Reading an antibody interface with the cold-shock protein CspA

A lone tryptophan marks the binding site on CspA, an archaeal cold-shock DNA-binding domain protein. It lies beside a patch of phenylalanines on the target's strands, bordered by charged side chains. The binder is an antibody Fv whose chains, VH and VL, are each numbered sequentially. All structures and binding effects here come from computation rather than experiment.

Target sequence: MPQGTVKWFNRVKGFGFIEKEDGNDVFVHKSDVSGTIDEGDEVEYELGESPDGRACATNVSKVE

Starting design: VH: EVQLVQSGAEVKKPGASVKVSCKASGYTFTDYDMHWVRQAPGQGLEWIGYIDPENGETTYRRKFQGRVTMTADTSTSTVYMELSSLRSEDTAVYYCARKLSRKWPSGFGYWGQGTLVTVSS VL: DVQVTQSPSSLSASVGDRVTITCRSSQSDPLLALVASYSWYLHKPGKAPQLLIYEASNRASGVPDRFSGSGSGTDFTLTISSLQPEDFATYYCQQSNPLQSTFGQGTKVEIK

In silico complex, binder last:
């Protein structure tokens, strides 16, 4: 699975961004996160798409 | 069928407060944020803010900070918006609205019928 | 804060005319821009706003195919290919991101 670093995550608003290995950022919503994540955490994820084809992170979890 | 049903019209004096309700049905209430939008006479649409009914967290447009309070009652699937320290320029039709998408910023596909709030002395 | 400007503020047209309304937003945060969404509404006095177009180009359910949306980045367009009598209304563009939503000032479409 791809790995990235949480750039930041707003736990109150339920969204954030993961910096991918290529340096580009991808959106993540709390409903696609297992457990908790915070700025600086290493995560694994899958790339998905919004209904209009915008990239997002799915199946996001912290790398132990 | 998604439905949003709002409380009836209100007439208030300056300095008072108003609390408008929005009862939701036809979907899982806690899955979607509830937004509020108003339109004063002769003016455009103005977004006020939203509430996440799952945890009660709110986001308000800066100009309403300190005067608006949104709450949600999951037992009745109802959101409330209270606006305090009313002024005549708060005279408007107030709408609750729900996004099409749970996760994504999206258009407001579902609207309440609107609640006219009139502020006059 | 994101600002949304529509053009024109008003226009006069006849039944059957092609009408084009444009929407421009400011962008100040490249991360929020990745998830920003653009929508168009029709609004008539005494009725709730009606969603016409969501996510720039998708027609909402029940909206006639004479309504179309296009655009990318910060510039978006609503087109009515052949104006009908029921289309005389005020139209609003909306930009949404997870932290806020902003409506344009509106475009009033009047009968010539």
């Amino acid at each position: 699975m791809p790995q990235g670093t949480v750039k930041w995550f707003n736990r109150v608003k339920g969204f954030g961004f993961i910096e991918k290995e290529d340096g580009n950022d991808v959106f993540v919503h709390k409903s696609d996160v297992s457990g908790t994540i915070d700025e600086g955490d290493e995560v694994e994820y899958e790339l998905g798409e919004s209904p209009d084809g915008r990239a997002c992170a799915t199946n996001v979890s912290k790398v132990e | 069928e998604v439905q949003l049903v709002q409380s009836g019209a209100e007439v208030k004096k300056p300095g008072a407060s108003v609390k408008v309700s929005c009862k939701a049905s036809g979907y899982t209430f806690t899955d979607y944020d509830m937004h509020w939008v108003r339109q004063a006479p002769g003016q455009g649409l103005e977004w006020i803010g939203y509430i996440d009914p799952e945890n009660g967290e709110t986001t308000y447009r800066r100009k309403f900070q300190g005067r608006v309070t949104m709450t949600a009652d999951t037992s009745t699937s109802t959101v409330y918006m209270e606006l305090s320290s009313l002024r005549s320029e708060d005279t408007a039709v107030y709408y609750c609205a729900r996004k099409l998408s749970r996760k994504w910023p999206s258009g407001f596909g579902y609207w309440g019928q609107g609640t006219l709030v009139t502020v006059s002395s | 804060d994101v600002q949304v400007t529509q053009s024109p503020s008003s226009l006069s047209a006849s039944v059957g005319d092609r009408v084009t309304i444009t929407c421009r937003s400011s962008q100040s945060d490249p991360l929020l821009a990745l998830v920003a969404s653009y929508s168009w509404y029709l609004h008539k006095p005494g009725k709730a706003p009606q969603l016409l177009i969501y996510e720039a180009s998708n027609r909402a359910s029940g909206v006639p195919d004479r309504f179309s949306g296009s655009g990318s980045g910060t510039d978006f367009t609503l087109t009515i290919s052949s104006l009908q009598p029921e289309d005389f209304a005020t139209y609003y563009c909306q930009q949404s991101n997870p932290l806020q939503s902003t409506f344009g000032q509106g475009t009033k479409v009047e009968i010539k």

At the start, VL Leu31, Leu32, Leu34, Val35, Pro98 and Leu99 cover the target's Trp8, Phe15, Phe17 and Phe27. VH CDR-H2 meets target Val12, Lys13 and Lys30, while CDR-H3 reaches Phe27, His29, Asp32 and Ser50. Each candidate is made from the best design so far and compared with it, and only improvements are carried forward.

What happens when VL Val35, in CDR-L1, changes to Trp?

Result: The candidate is a poorer predicted binder. Valine rests against target Phe27 and makes a backbone hydrogen bond to Arg54. With tryptophan, the complex cannot be modelled reliably, perhaps because the large ring does not fit the space.

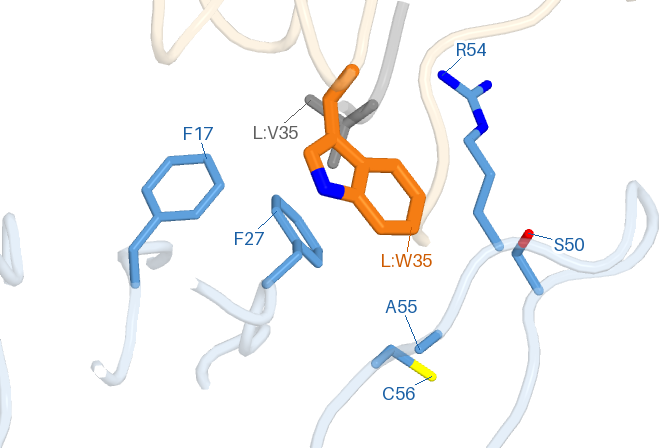
VL Val35 to Trp near target Phe17, Phe27 and Arg54, with the old side chain gray, the new one orange and the target's residues blue. Each close-up shows one of several predicted models, with close polar atoms joined by dashes; the text counts only contacts that most of the models share.

How does VL Leu31 to His, in the same loop, fare?

Result: Predicted binding is about the same. Histidine keeps leucine's contacts with target Trp8, Phe17 and Asp25 and adds hydrogen bonds to Trp8 and Asp25. Losses elsewhere may cancel that gain: VH Glu54 gives up its salt bridge to target Lys30, and VL Leu34 leaves target Asp25.

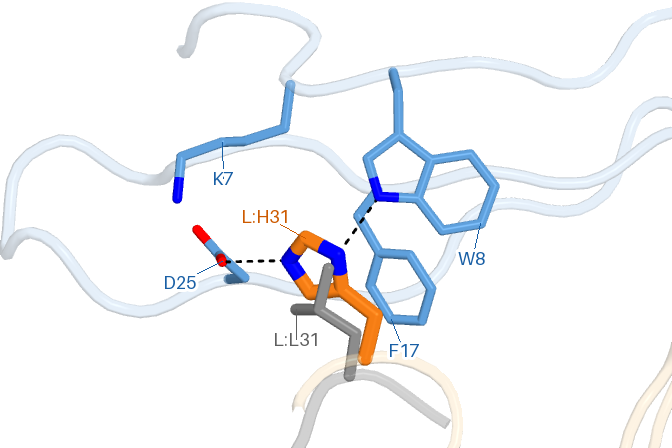
VL Leu31 to His beside target Lys7, Trp8, Phe17 and Asp25.

What does VH Trp104 to Leu do in CDR-H3?

Result: It gives a far better predicted binder and is carried forward. Tryptophan lies against target Phe27, Ser50 and Cys56, whereas leucine sits against Phe27 and Arg54. Target Arg54 trades a hydrogen bond with the VL Ala36 backbone for one with the VH Pro105 backbone. It also gains a salt bridge with VL Glu55, which loses its hydrogen bond to target Asp52, while VL Leu31 now reaches target Lys7. The smaller side chain plausibly lets the arginine settle between the antibody chains.

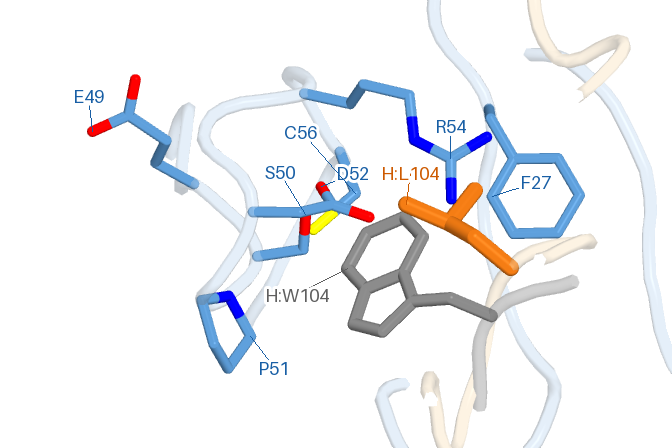
VH Trp104 to Leu among target Phe27, Ser50, Arg54 and Cys56.

What follows from VL Leu31 to Lys?

Result: This is a far poorer predicted binder. Leucine contacts target Lys7, Trp8, Phe17 and Asp25, but the lysine variant has no dependable placement. Since histidine is tolerated, the likely trouble is a full positive charge beside target Lys7 and the aromatic rings, more than polarity itself.

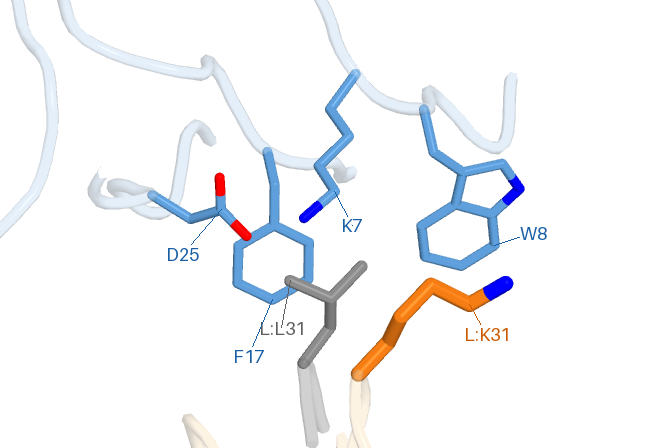
VL Leu31 to Lys with target Lys7, Trp8, Phe17 and Asp25.

How does the design respond to VH Leu104 to Tyr?

Result: It becomes a far poorer predicted binder. Tyrosine retains target Phe27 and Arg54, adds Ser50 and Cys56, and hydrogen bonds to the Ala55 backbone. The extra contacts do not explain the decline, though they resemble those of the original tryptophan and may reflect crowding.

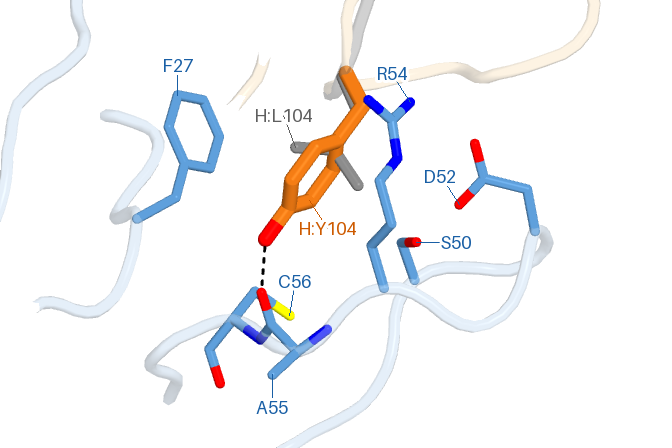
VH Leu104 to Tyr near target Phe27, Ser50, Arg54 and Ala55.

What if VH Ser101 to Trp in CDR-H3 is paired with VL Leu99 to Phe in CDR-L3?

Result: The pair leaves predicted binding essentially unchanged. Serine only grazes target Asp52 and Arg54, while tryptophan lies against Pro51 and Asp52 and hydrogen bonds to the latter. Phenylalanine keeps target Phe15 and adds Trp8, but VL Leu32 loses its contact with Phe15. The added bulk brings no evident net benefit.

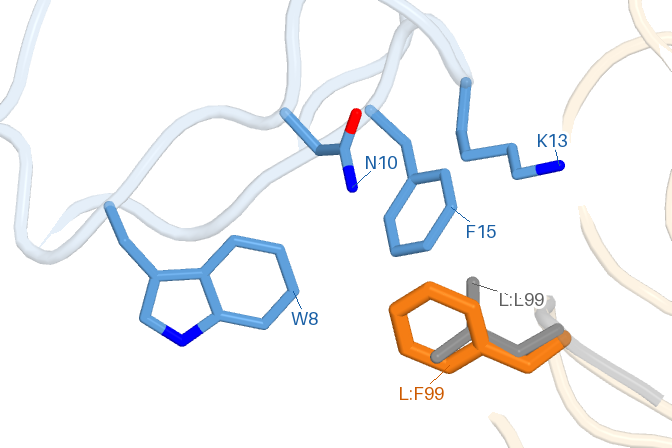
VL Leu99 to Phe beside target Trp8, Lys13 and Phe15.

What comes of VH Tyr50 to Leu, in CDR-H2, together with VL Leu99 to Thr?

Result: A poorer predicted binder emerges. Neither residue at VH position 50 touches the target consistently, and the short, polar threonine only brushes target Phe15, which VL Leu99 covers. Reduced cover of that ring is a plausible cause, although the substitutions are not tested separately.

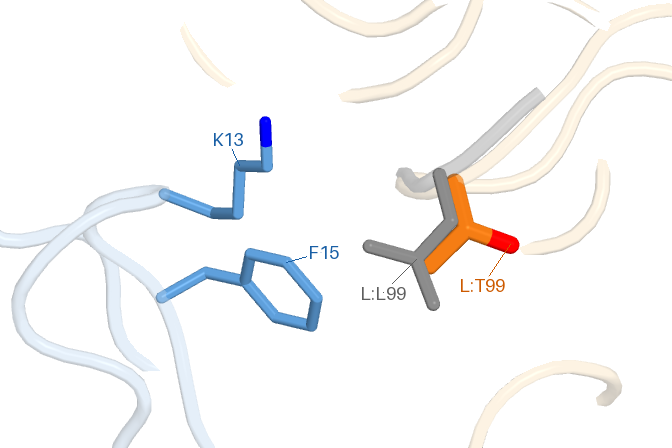
VL Leu99 to Thr next to target Lys13 and Phe15.

How do VH Thr58 to Tyr, in CDR-H2, and VH Leu104 to Thr perform together?

Result: They make a far poorer predicted binder. Beforehand, the VH Thr58 backbone hydrogen bonds to target Lys13, and VH Leu104 meets target Phe27 and Arg54. The variant's structure is too uncertain to show what survives. Threonine may cover Phe27 poorly, but either substitution could be responsible.

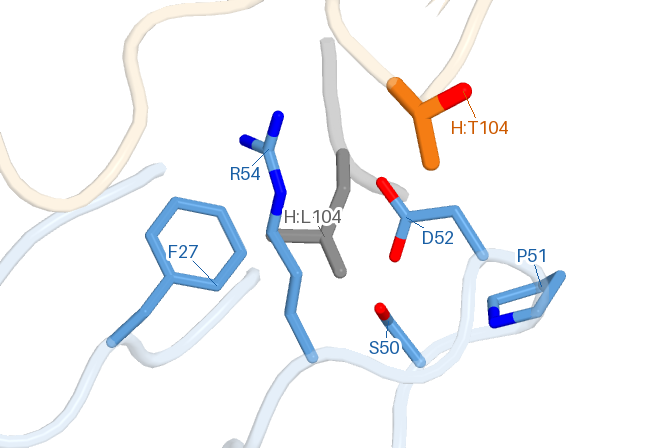
VH Leu104 to Thr with target Phe27, Ser50 and Arg54.

What is the effect of VL Leu34 to Pro, in CDR-L1, combined with VL Leu99 to Phe?

Result: The candidate is a far poorer predicted binder, with no trustworthy bound arrangement. VL Leu34 normally touches target Phe17 and Asp25, and VL Leu99 touches Phe15. Because VL Phe99 is tolerated in another pairing, suspicion falls on proline, which restricts the backbone and may reshape the loop.

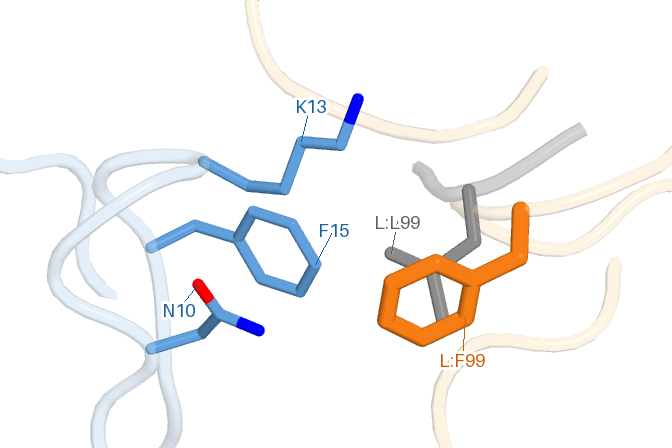
VL Leu99 to Phe near target Asn10, Lys13 and Phe15.

Where does VH Leu104 to Val lead?

Result: Valine yields a far poorer predicted binder. It still meets target Phe27 and Arg54 and also touches Ser50, so the contacts offer no clear explanation. Shape may matter, since valine is shorter than leucine and branches closer to the backbone.

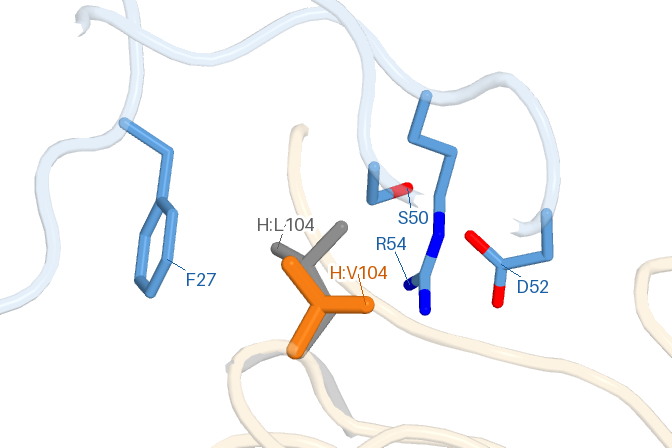
VH Leu104 to Val among target Phe27, Ser50, Asp52 and Arg54.

What happens when VH Leu104 to Tyr comes with VL Leu32 to Phe in CDR-L1?

Result: The combination is a poorer predicted binder. Tyrosine keeps target Phe27 but exchanges Arg54 for Ser50, Pro51 and Cys56. VL Phe32 extends leucine's contact with target Phe15 to Trp8 and Phe17. The setback is smaller than with tyrosine alone, suggesting that broader cover of the aromatic patch partly compensates.

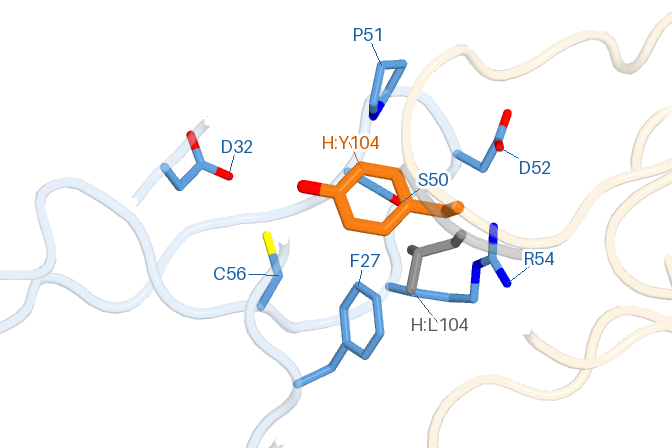
VH Leu104 to Tyr beside target Phe27, Ser50, Pro51 and Cys56.

How does VH Lys103 to Phe, in CDR-H3, compare?

Result: It is a far poorer predicted binder. Lysine lies along target His29 and forms a salt bridge with Asp32. Phenylalanine touches His29 and Ser31 but cannot pair with the acid, and the bridge from VH Asp52 to target Lys30 also disappears. This edge of the site appears to need complementary charge.

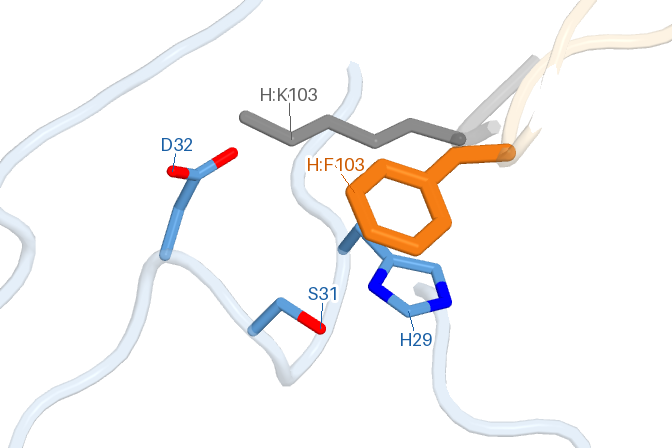
VH Lys103 to Phe with target His29, Ser31 and Asp32.

What do VL Leu31 to Asn and, in CDR-L2, VL Glu55 to Tyr produce?

Result: They produce a far poorer predicted binder, whose position on the target is unresolved. Asparagine offers less nonpolar surface than leucine to target Trp8 and Phe17. Tyrosine removes a negative charge near target Asp52, but also the partner in the salt bridge to Arg54. Either change could account for the loss.

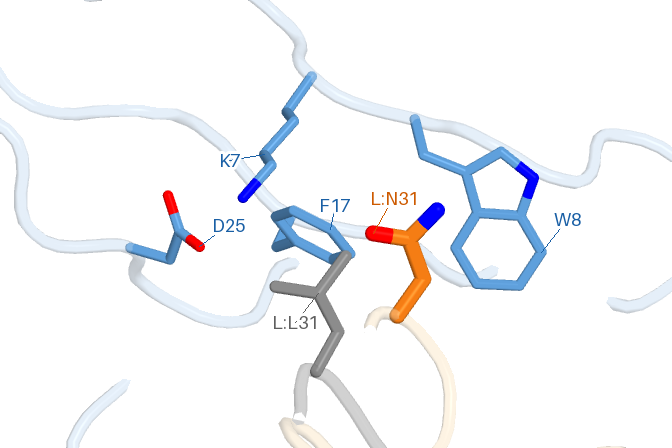
VL Leu31 to Asn near target Lys7, Trp8, Phe17 and Asp25.

What if CDR-H3 takes both VH Leu104 to Asp and VH Pro105 to Gly?

Result: The outcome is a far poorer predicted binder, and no convincing complex is found. Leucine contacts target Phe27 and Arg54, and the proline backbone hydrogen bonds to Arg54. Aspartate would put charge against an aromatic ring and glycine would loosen the loop, so both may contribute.

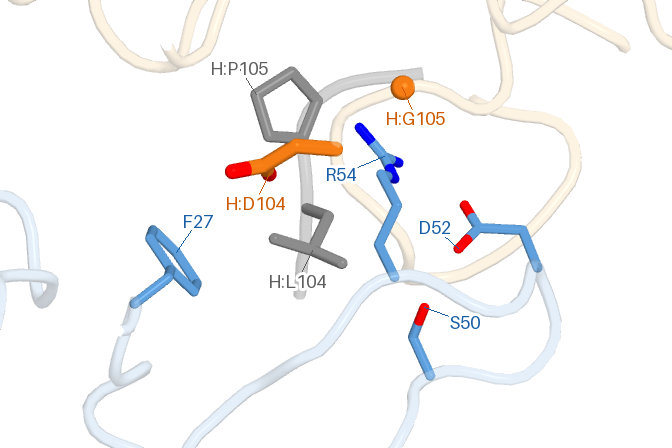
VH Leu104 to Asp and VH Pro105 to Gly, laid onto the earlier design's pose, with target Phe27, Ser50, Asp52 and Arg54.

How does VL Pro98 to Ser, in CDR-L3, turn out?

Result: Serine makes the design a poorer predicted binder. Both residues touch target Phe15, so the local contact does not explain it, although VH Glu57 slips away from target Val12. Proline's rigidity may help hold the loop in shape.

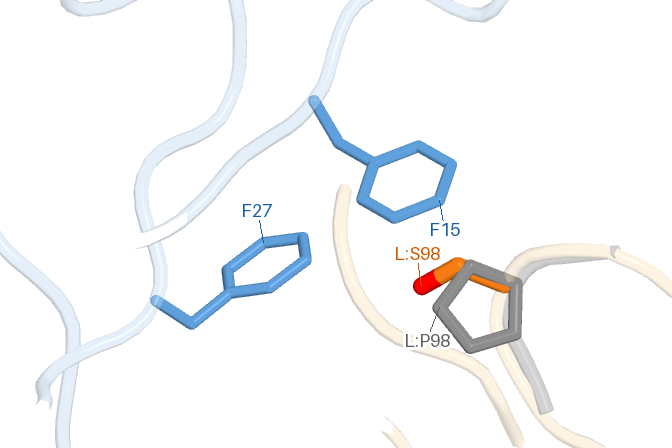
VL Pro98 to Ser beside target Phe15 and Phe27.

What follows from VH Tyr50 to Phe with VL Leu32 to Met?

Result: This candidate is a better predicted binder, and both substitutions are kept. VH position 50 still makes no lasting target contact, while methionine keeps leucine's hold on target Phe15 and reaches Trp8. VH Glu57 gains a salt bridge to target Lys13, VL Leu99 also meets that lysine, and VL Val35 reaches target Phe17. Methionine's flexible, sulfur-bearing chain suits aromatic rings, but removing the tyrosine hydroxyl could help indirectly, so neither can take sole credit.

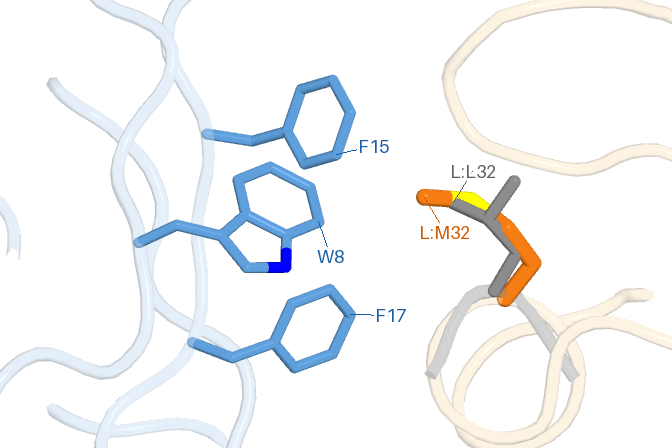
VL Leu32 to Met with target Trp8, Phe15 and Phe17.

The best design overall carries VH Tyr50 to Phe, VH Trp104 to Leu and VL Leu32 to Met. It is a far better predicted binder than the starting design, and its interface is modelled with moderate confidence.

Final design: VH: EVQLVQSGAEVKKPGASVKVSCKASGYTFTDYDMHWVRQAPGQGLEWIGFIDPENGETTYRRKFQGRVTMTADTSTSTVYMELSSLRSEDTAVYYCARKLSRKLPSGFGYWGQGTLVTVSS VL: DVQVTQSPSSLSASVGDRVTITCRSSQSDPLMALVASYSWYLHKPGKAPQLLIYEASNRASGVPDRFSGSGSGTDFTLTISSLQPEDFATYYCQQSNPLQSTFGQGTKVEIK

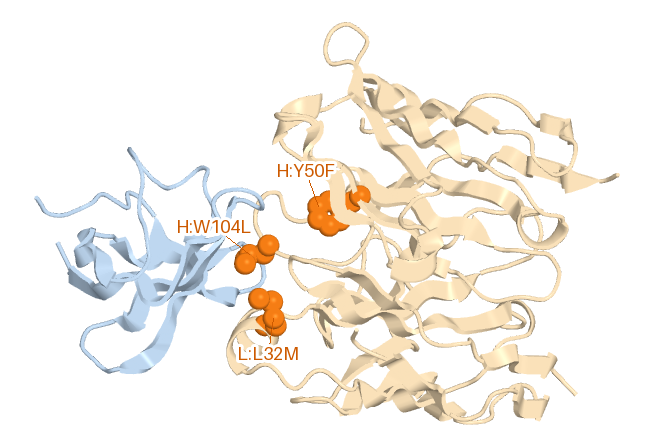
The whole final complex, with the target pale blue, the binder pale orange and the side chains that differ from the start as orange spheres.

Against CspA, the predictions favor nonpolar side chains of moderate size over target Trp8, Phe15, Phe17 and Phe27. VL Leu31, Met32, Leu34, Val35, Pro98 and Leu99 supply most of this cover, with histidine an acceptable alternative at VL position 31. At VH position 104, against target Phe27 and Arg54, leucine is strongly preferred to tryptophan, tyrosine or valine.

Around the rim they favor matched charges: VH Asp52 and Glu54 for target Lys30, VH Glu57 for target Lys13, VH Lys103 for target Asp32, and VL Glu55 for target Arg54. The backbones of VH Pro105 and VL Val35 also hold that arginine. The predictions argue against lysine at VL 31, tryptophan at VL 35, serine at VL 98 and phenylalanine at VH 103. Less certainly, because the evidence comes from paired substitutions, they also discourage proline at VL 34, glycine at VH 105, and small polar or acidic side chains in place of the leucines that cover the target's rings.